The target is an alphaproteobacterial protein of the glyoxalase/bleomycin resistance protein/dioxygenase superfamily, shown here possibly as a single domain.

Target sequence: MTFLNLVVLRAKDVARLGQFYEALGLSFVRERHGSGPEHLAATAGGMTLEIYPWAQGRGTEGLRIGFQVDDVEMRLAAALAQGATLVTAFKDGPWGPRAVVTDPEGHIVELAGAAS

Starting binder, a three-helix miniprotein: MARSPEDRELERLRRELERLMEEYIEEHPEDFADEEEAEAMFRRHMRKFEEAARRGVASARRMVRRFRRRARRAAR

This is the structural model for those sequences.
Amino acid sequence: MTFLNLVVLRAKDVARLGQFYEALGLSFVRERHGSGPEHLAATAGGMTLEIYPWAQGRGTEGLRIGFQVDDVEMRLAAALAQGATLVTAFKDGPWGPRAVVTDPEGHIVELAGAAS
Amino acid sequence: MARSPEDRELERLRRELERLMEEYIEEHPEDFADEEEAEAMFRRHMRKFEEAARRGVASARRMVRRFRRRARRAAR
């Protein structure tokens, strides 16, 4: 059986991007593996999300990632306060509560409630 | 080819959900950044319907009823 177990985002400001995703409810720790760069790591839904320094030709701008969160409206407000750009405004519509933003580094982030 | 009563009901439910989603997208373009996002949401939800349908007619029917109810609420 195959599981998605790791996603890596690249950021020009690793600490700032960490703060953005912590506003969504994640908790990061700082890590370094051997002589590699310091990065942030969090566990979400049994997988690891990491934030590494950006490098020319290794960016992740435009990547779309979705999160199921406890309160889409509250998390959207927190995301905007952390420098997100609104893409799709909050609505509790037939797909469930939902909003879409771009994070400060250019990743597309879908926020969804638990209603299916 | 002949299909079971369950298969006919699943096909009816599939068509009904497609109609409800098309109607909603047409009536609420503001809920989507663009047409590509609306199409992606449509296809993603149909994939979820097929998963529910594999569990049985009752599961698929609940999904369609929930969508209809919530779409009517959003129209208010």

The site centred on the target's loop from Lys91 to Gly96, beside strands carrying Arg64, Thr88, Arg98 and Glu110. Initially, the binder's Met21, Tyr24, Ile25, Phe32, Met41, His45 and Phe67 surrounded target Trp95. All structures and outcomes here were computed, not measured.

## Round 1: positions 24, 31 and 66

Tyr24Arg + Asp31Phe + Arg66Leu replaced a ring that lay against target Pro94 and Trp95 and hydrogen-bonded to Lys91, a salt bridge to Lys91, and a faint contact with Ser116. The variant ranked far lower, with no reliable binding pose. Disrupting both partners of Lys91 may have contributed.

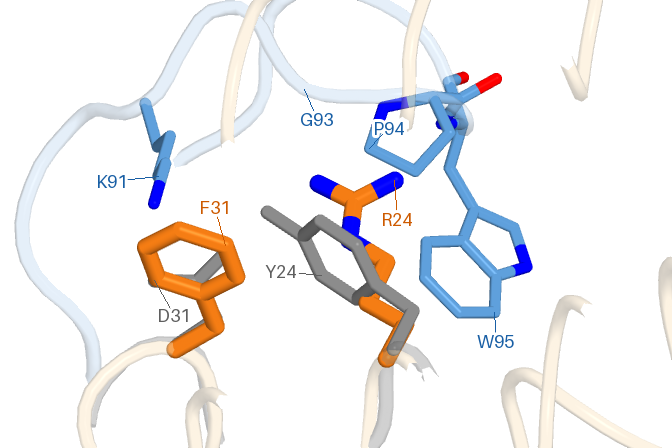
Tyr24Arg and Asp31Phe overlaid on the earlier pose near target Lys91, Pro94 and Trp95, with old side chains gray, new ones orange and target residues blue. Throughout, dashed lines are the polar contacts of just the one model drawn; the text follows the consensus of the predictions, so the two can differ.

## Round 2: position 37

Glu37Asp shortened an acid that hydrogen-bonded to target Thr88 and paired with Arg98. It ranked higher and became the running best. Asp37 formed salt bridges with both Arg64 and Arg98, and the backbone of binder Asp31 gained a hydrogen bond to Arg98. The shorter chain may have let the surfaces settle together, despite lying near the target's acidic Glu110.

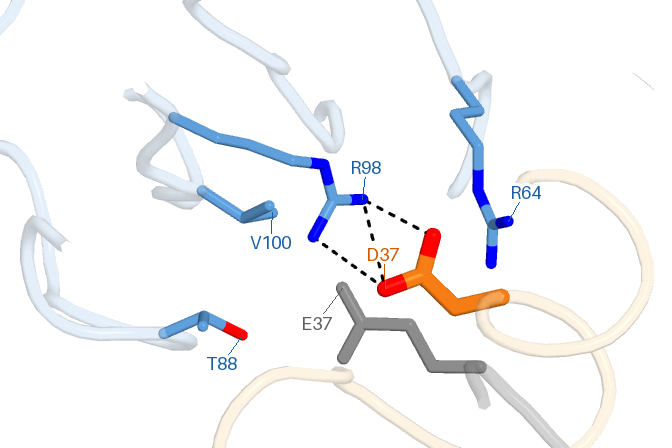
Glu37Asp beside target Arg64, Thr88 and Arg98.

## Round 3: positions 30, 70 and 71

In Glu30Tyr + Arg70Glu + Ala71Leu, the glutamate had grazed target Thr88 and the alanine had rested on Pro94. The arginine had touched Pro94 and Ala115, paired with Asp92 and hydrogen-bonded to the Gly93 and Ser116 backbones. The design ranked worse. Tyr30 stayed peripheral, Leu71 lost steady contact, and Glu70 kept only Pro94. Charge reversal near Asp92 was a plausible cause.

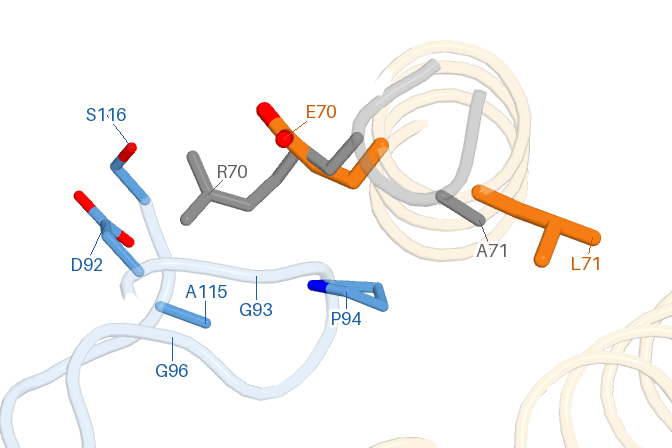
Arg70Glu and Ala71Leu near target Asp92, Gly93 and Pro94.

## Round 4: positions 45 and 71

His45Asn + Ala71Leu changed residues that sat against target Trp95 and Pro94, respectively. The pair was expected to reduce affinity. Asn45 kept its contact and added a hydrogen bond to Trp95, but Leu71 hardly reached Pro94. Leucine may have fitted poorly there, though it was never tested alone.

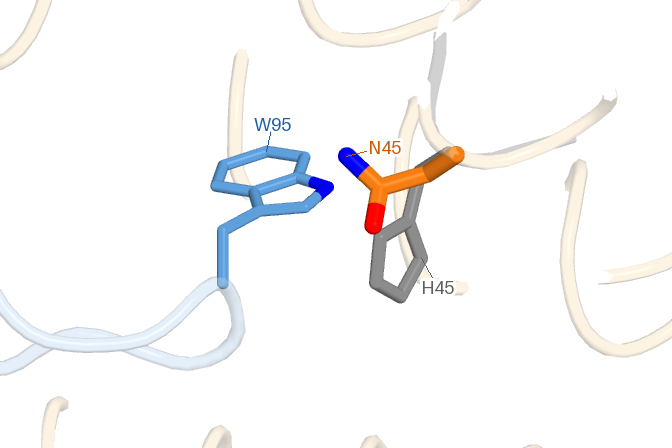
His45Asn beside target Trp95.

## Round 5: positions 24, 67 and 69

Tyr24Arg + Phe67Glu + Arg69His replaced two rings covering target Pro94 and Trp95, and an arginine that skimmed Ser116. This ranked far worse and yielded no dependable pose. Two new charges probably suited the nonpolar loop tip badly.

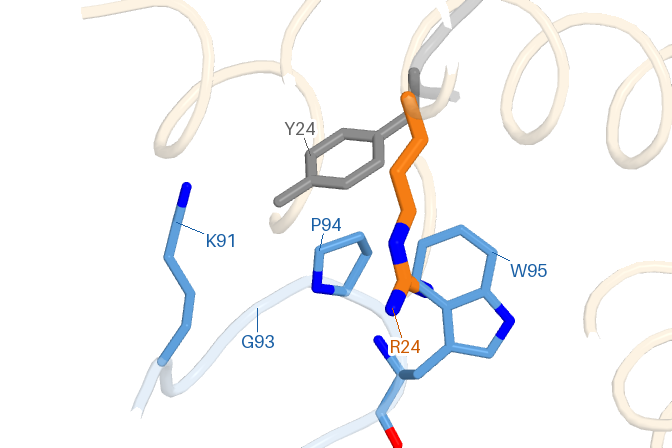
Tyr24Arg overlaid on the earlier pose near target Lys91, Pro94 and Trp95.

## Round 6: position 41

Met41Trp enlarged a side chain nestled against target Trp95 and Arg98. Alone, it ranked far lower, and the complex could not be modelled with confidence. A rigid indole was probably too bulky for a space that flexible methionine could fill.

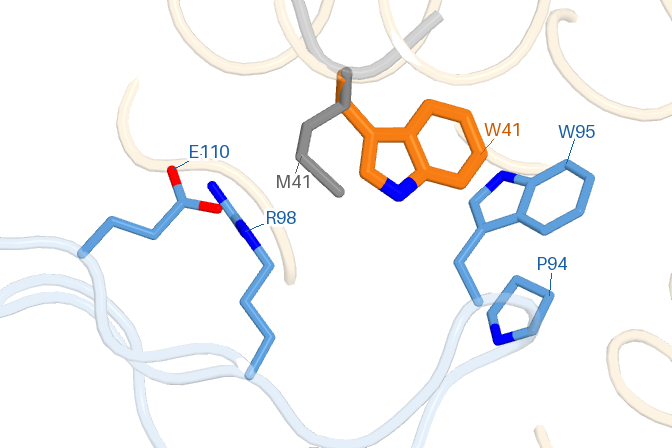
Met41Trp among target Pro94, Trp95, Arg98 and Glu110.

## Round 7: position 30

Glu30Leu removed a charge from a binder loop residue that only brushed target Thr88. A lower ranking followed. Leucine was equally marginal, so the contacts did not explain the result.

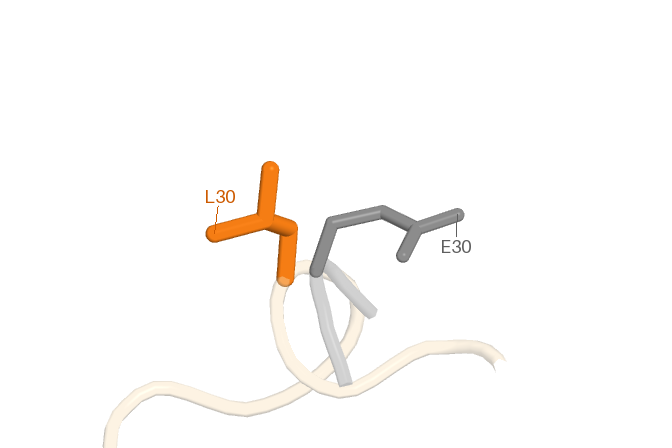
Glu30Leu, with no target residue close enough to be drawn.

## Round 8: position 44

Arg44Tyr replaced the binder's salt-bridge partner for target Glu110. The mutation was expected to reduce affinity. Tyrosine found no stable contact, suggesting that positive charge was useful near this acid.

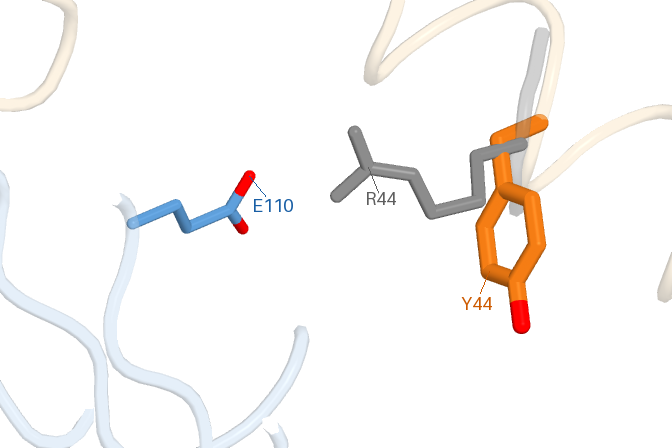
Arg44Tyr near target Glu110.

## Round 9: positions 37 and 44

Asp37Glu + Arg44Glu altered the acid bridging target Arg64 and Arg98, and the base paired with Glu110. The combination ranked worse. Glu37 kept both bridges, while Glu44 had no lasting partner. Restoring the longer acid and placing another negative charge near Glu110 could both have hurt.

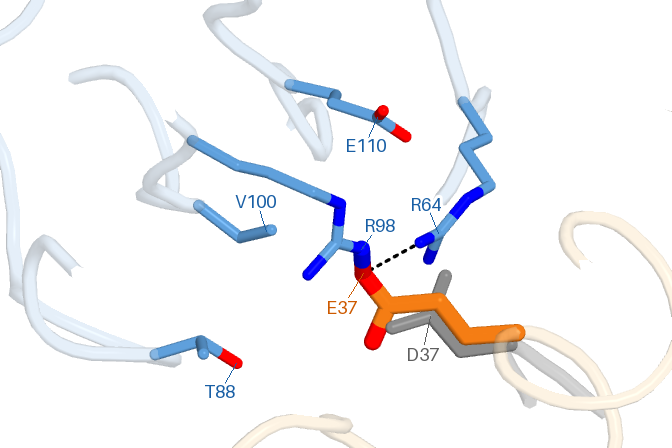
Asp37Glu near target Arg64, Arg98 and Glu110.

## Round 10: position 28

His28Phe changed a binder loop residue in marginal contact with target Lys91. It ranked far below the running best, without a trustworthy pose. So little contact could not explain this; the histidine may have helped shape the binder's own loop.

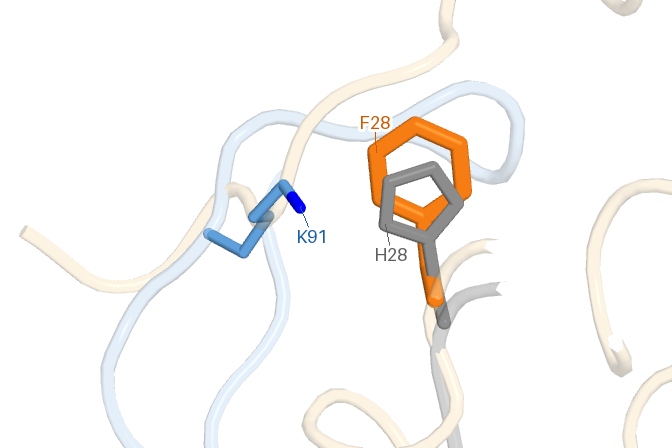
His28Phe overlaid on the earlier pose near target Lys91.

## Round 11: positions 24, 34 and 36

Tyr24His + Asp34Glu + Glu36Asp changed the tyrosine on target Lys91, Pro94 and Trp95, an acid grazing Arg64, and another with no regular contact. The variant ranked lower. Neither new acid engaged the target. His24 still covered Pro94 and Trp95 but lost the Lys91 hydrogen bond, perhaps for lack of reach.

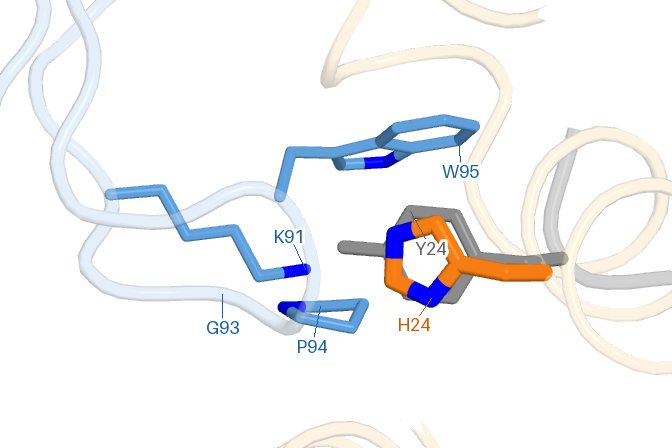
Tyr24His beside target Lys91, Pro94 and Trp95.

## Round 12: positions 44 and 45

Arg44Lys + His45Gly altered the partner of target Glu110 and removed a ring lying against Trp95. The pair ranked better and was carried forward. Lys44 made no consistent contact, Gly45 scarcely touched Trp95, and binder Asp37 no longer lay close to Glu110. Less repulsion or crowding might have helped, but the contacts gave no clear explanation.

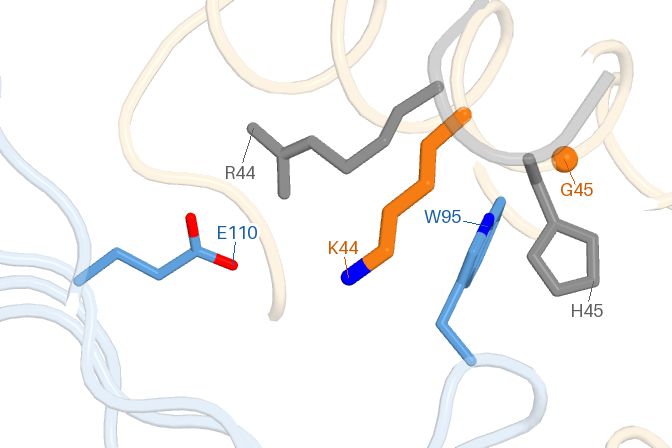
Arg44Lys and His45Gly near target Trp95 and Glu110.

## Round 13: positions 24 and 36

Tyr24Val + Glu36Trp replaced the same tyrosine and an acid that by now formed a salt bridge with target Arg64. The ranking was far worse. Val24 still touched Pro94 and Trp95 but could not hydrogen-bond to Lys91, and Trp36 merely brushed Arg64. Losing both polar links and the tyrosine's broad ring probably added up.

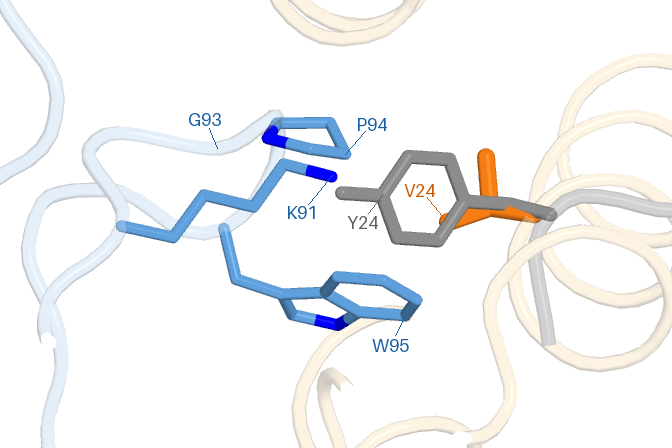
Tyr24Val beside target Lys91, Pro94 and Trp95.

## Round 14: positions 48, 70 and 74

Lys48Arg + Arg70Lys + Ala74Leu changed a lysine with no steady partner, the arginine paired with target Asp92, and an alanine skirting target Lys91 to Pro94. The set was expected to enhance affinity and became the running best.

Arg48 hydrogen-bonded to the Trp95 backbone, Lys70 preserved the links to Asp92, Gly93 and Ser116, and Leu74 settled against Lys91 and Gly93. Binder Glu30 and Lys44 gained salt bridges to Lys91 and Glu110, respectively, while binder Ala71 left Pro94 and Asp37 again neared Glu110. Fuller enclosure of the loop probably helped, though no mutation could be credited individually.

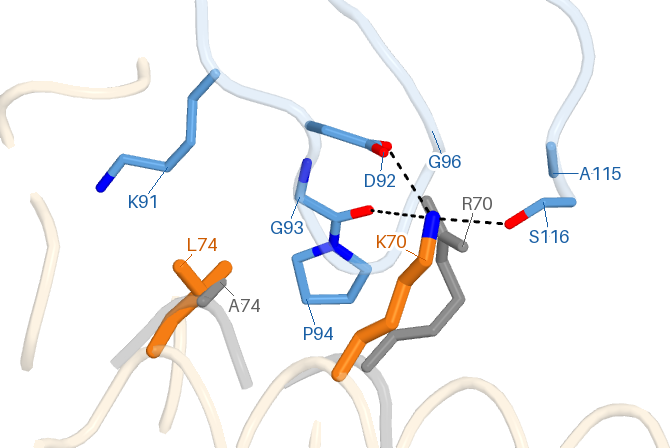
Arg70Lys and Ala74Leu along target Lys91, Asp92, Gly93 and Pro94.

## Round 15: positions 30, 32 and 37

Glu30Pro + Phe32Tyr + Asp37Arg replaced the acids paired with target Lys91 and Arg98, and a ring on Trp95. The design ranked far lower, with no credible pose. Arginine facing Arg98 was probably repulsive, and proline may have distorted the binder's loop.

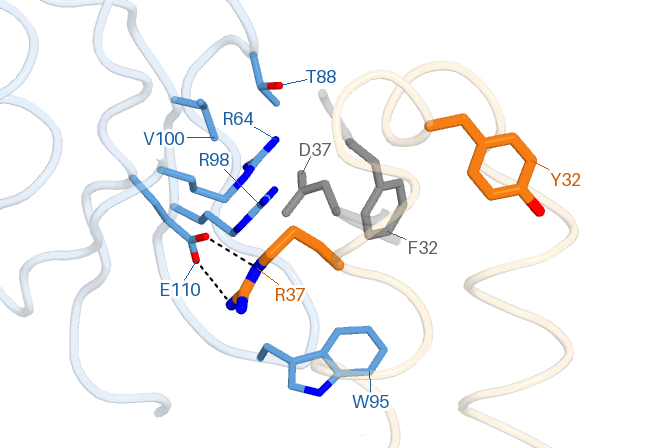
Phe32Tyr and Asp37Arg near target Arg64, Trp95 and Arg98.

## Round 16: positions 21, 32 and 66

Met21Phe + Phe32His + Arg66Lys changed two residues lining the pocket for target Trp95 and one resting on Ser116. Predicted affinity was greatly reduced, and no pose was convincing. Extra bulk on one wall and polarity on another may have spoiled the pocket.

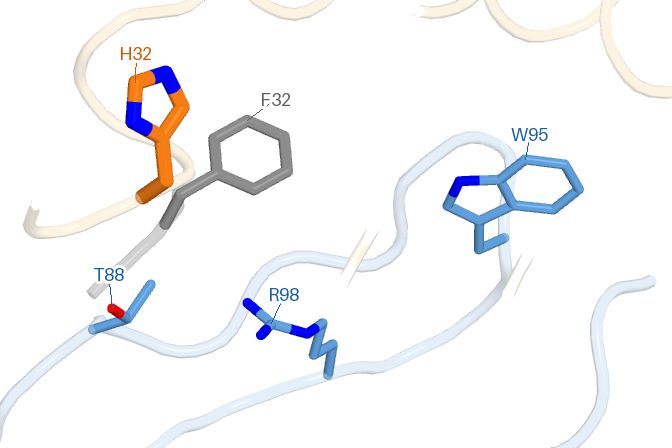
Phe32His near target Thr88, Trp95 and Arg98.

## Round 17: positions 33, 36 and 37

Ala33Asp + Glu36Asp + Asp37Tyr changed an alanine grazing target Val87, Thr88 and Val100, an acid brushing Arg64, and the acid paired with Arg98. The variant ranked worse. Asp33 bridged to Arg64, Asp36 lost contact, and Tyr37 lay against Arg64, Arg98 and Glu110, hydrogen-bonding to the last two. However, binder Met41 left Arg98 and Lys70 lost its bond to Gly93, suggesting that the added bulk shifted the interface.

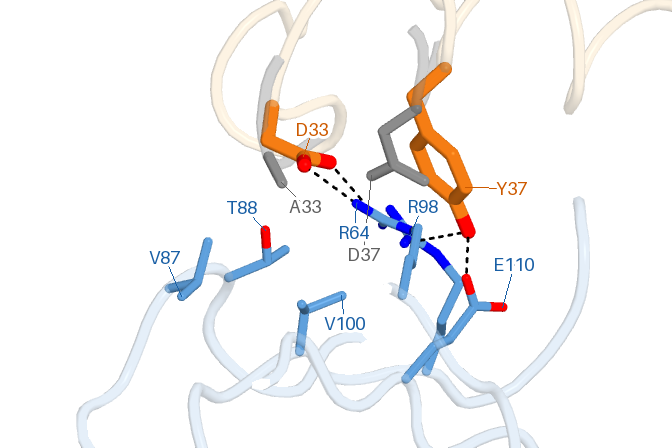
Ala33Asp and Asp37Tyr near target Arg64, Arg98 and Glu110.

## What the predictions favored

The best design came from round 14 and carried Glu37Asp + Arg44Lys + His45Gly + Lys48Arg + Arg70Lys + Ala74Leu. It ranked far better than the start, with a confidently predicted interface.

Final binder: MARSPEDRELERLRRELERLMEEYIEEHPEDFADEEDAEAMFRKGMRRFEEAARRGVASARRMVRRFRRKARRLAR

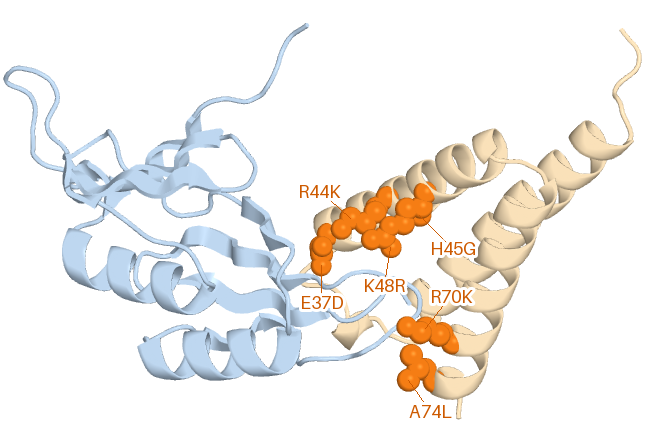
The final complex, with the target pale blue, the binder pale orange and side chains that differ from the start as orange spheres.

Above all, the predictions favored a nonpolar pocket for target Pro94 and Trp95, built from binder Met21, Tyr24, Ile25, Phe32, Met41 and Phe67. Every variant replacing Tyr24 ranked lower, although each carried other mutations and its Lys91 hydrogen bond was absent from the final model.

Around that pocket, they favored complementary charges: binder acids at 30 and 31 for target Lys91, a short acid at 37 for Arg98, and bases at 44 and 70 for Glu110 and Asp92. Gly45, Arg48 and Leu74 suited the binder's rim, but only as parts of combinations.

The changes to avoid on their own evidence were tryptophan at binder position 41, phenylalanine at 28, leucine at 30 and tyrosine at 44. Combined mutations also argued against leucine at 71, charge reversals at 37, 44 or 70, and charged or polar replacements for the rings around target Trp95.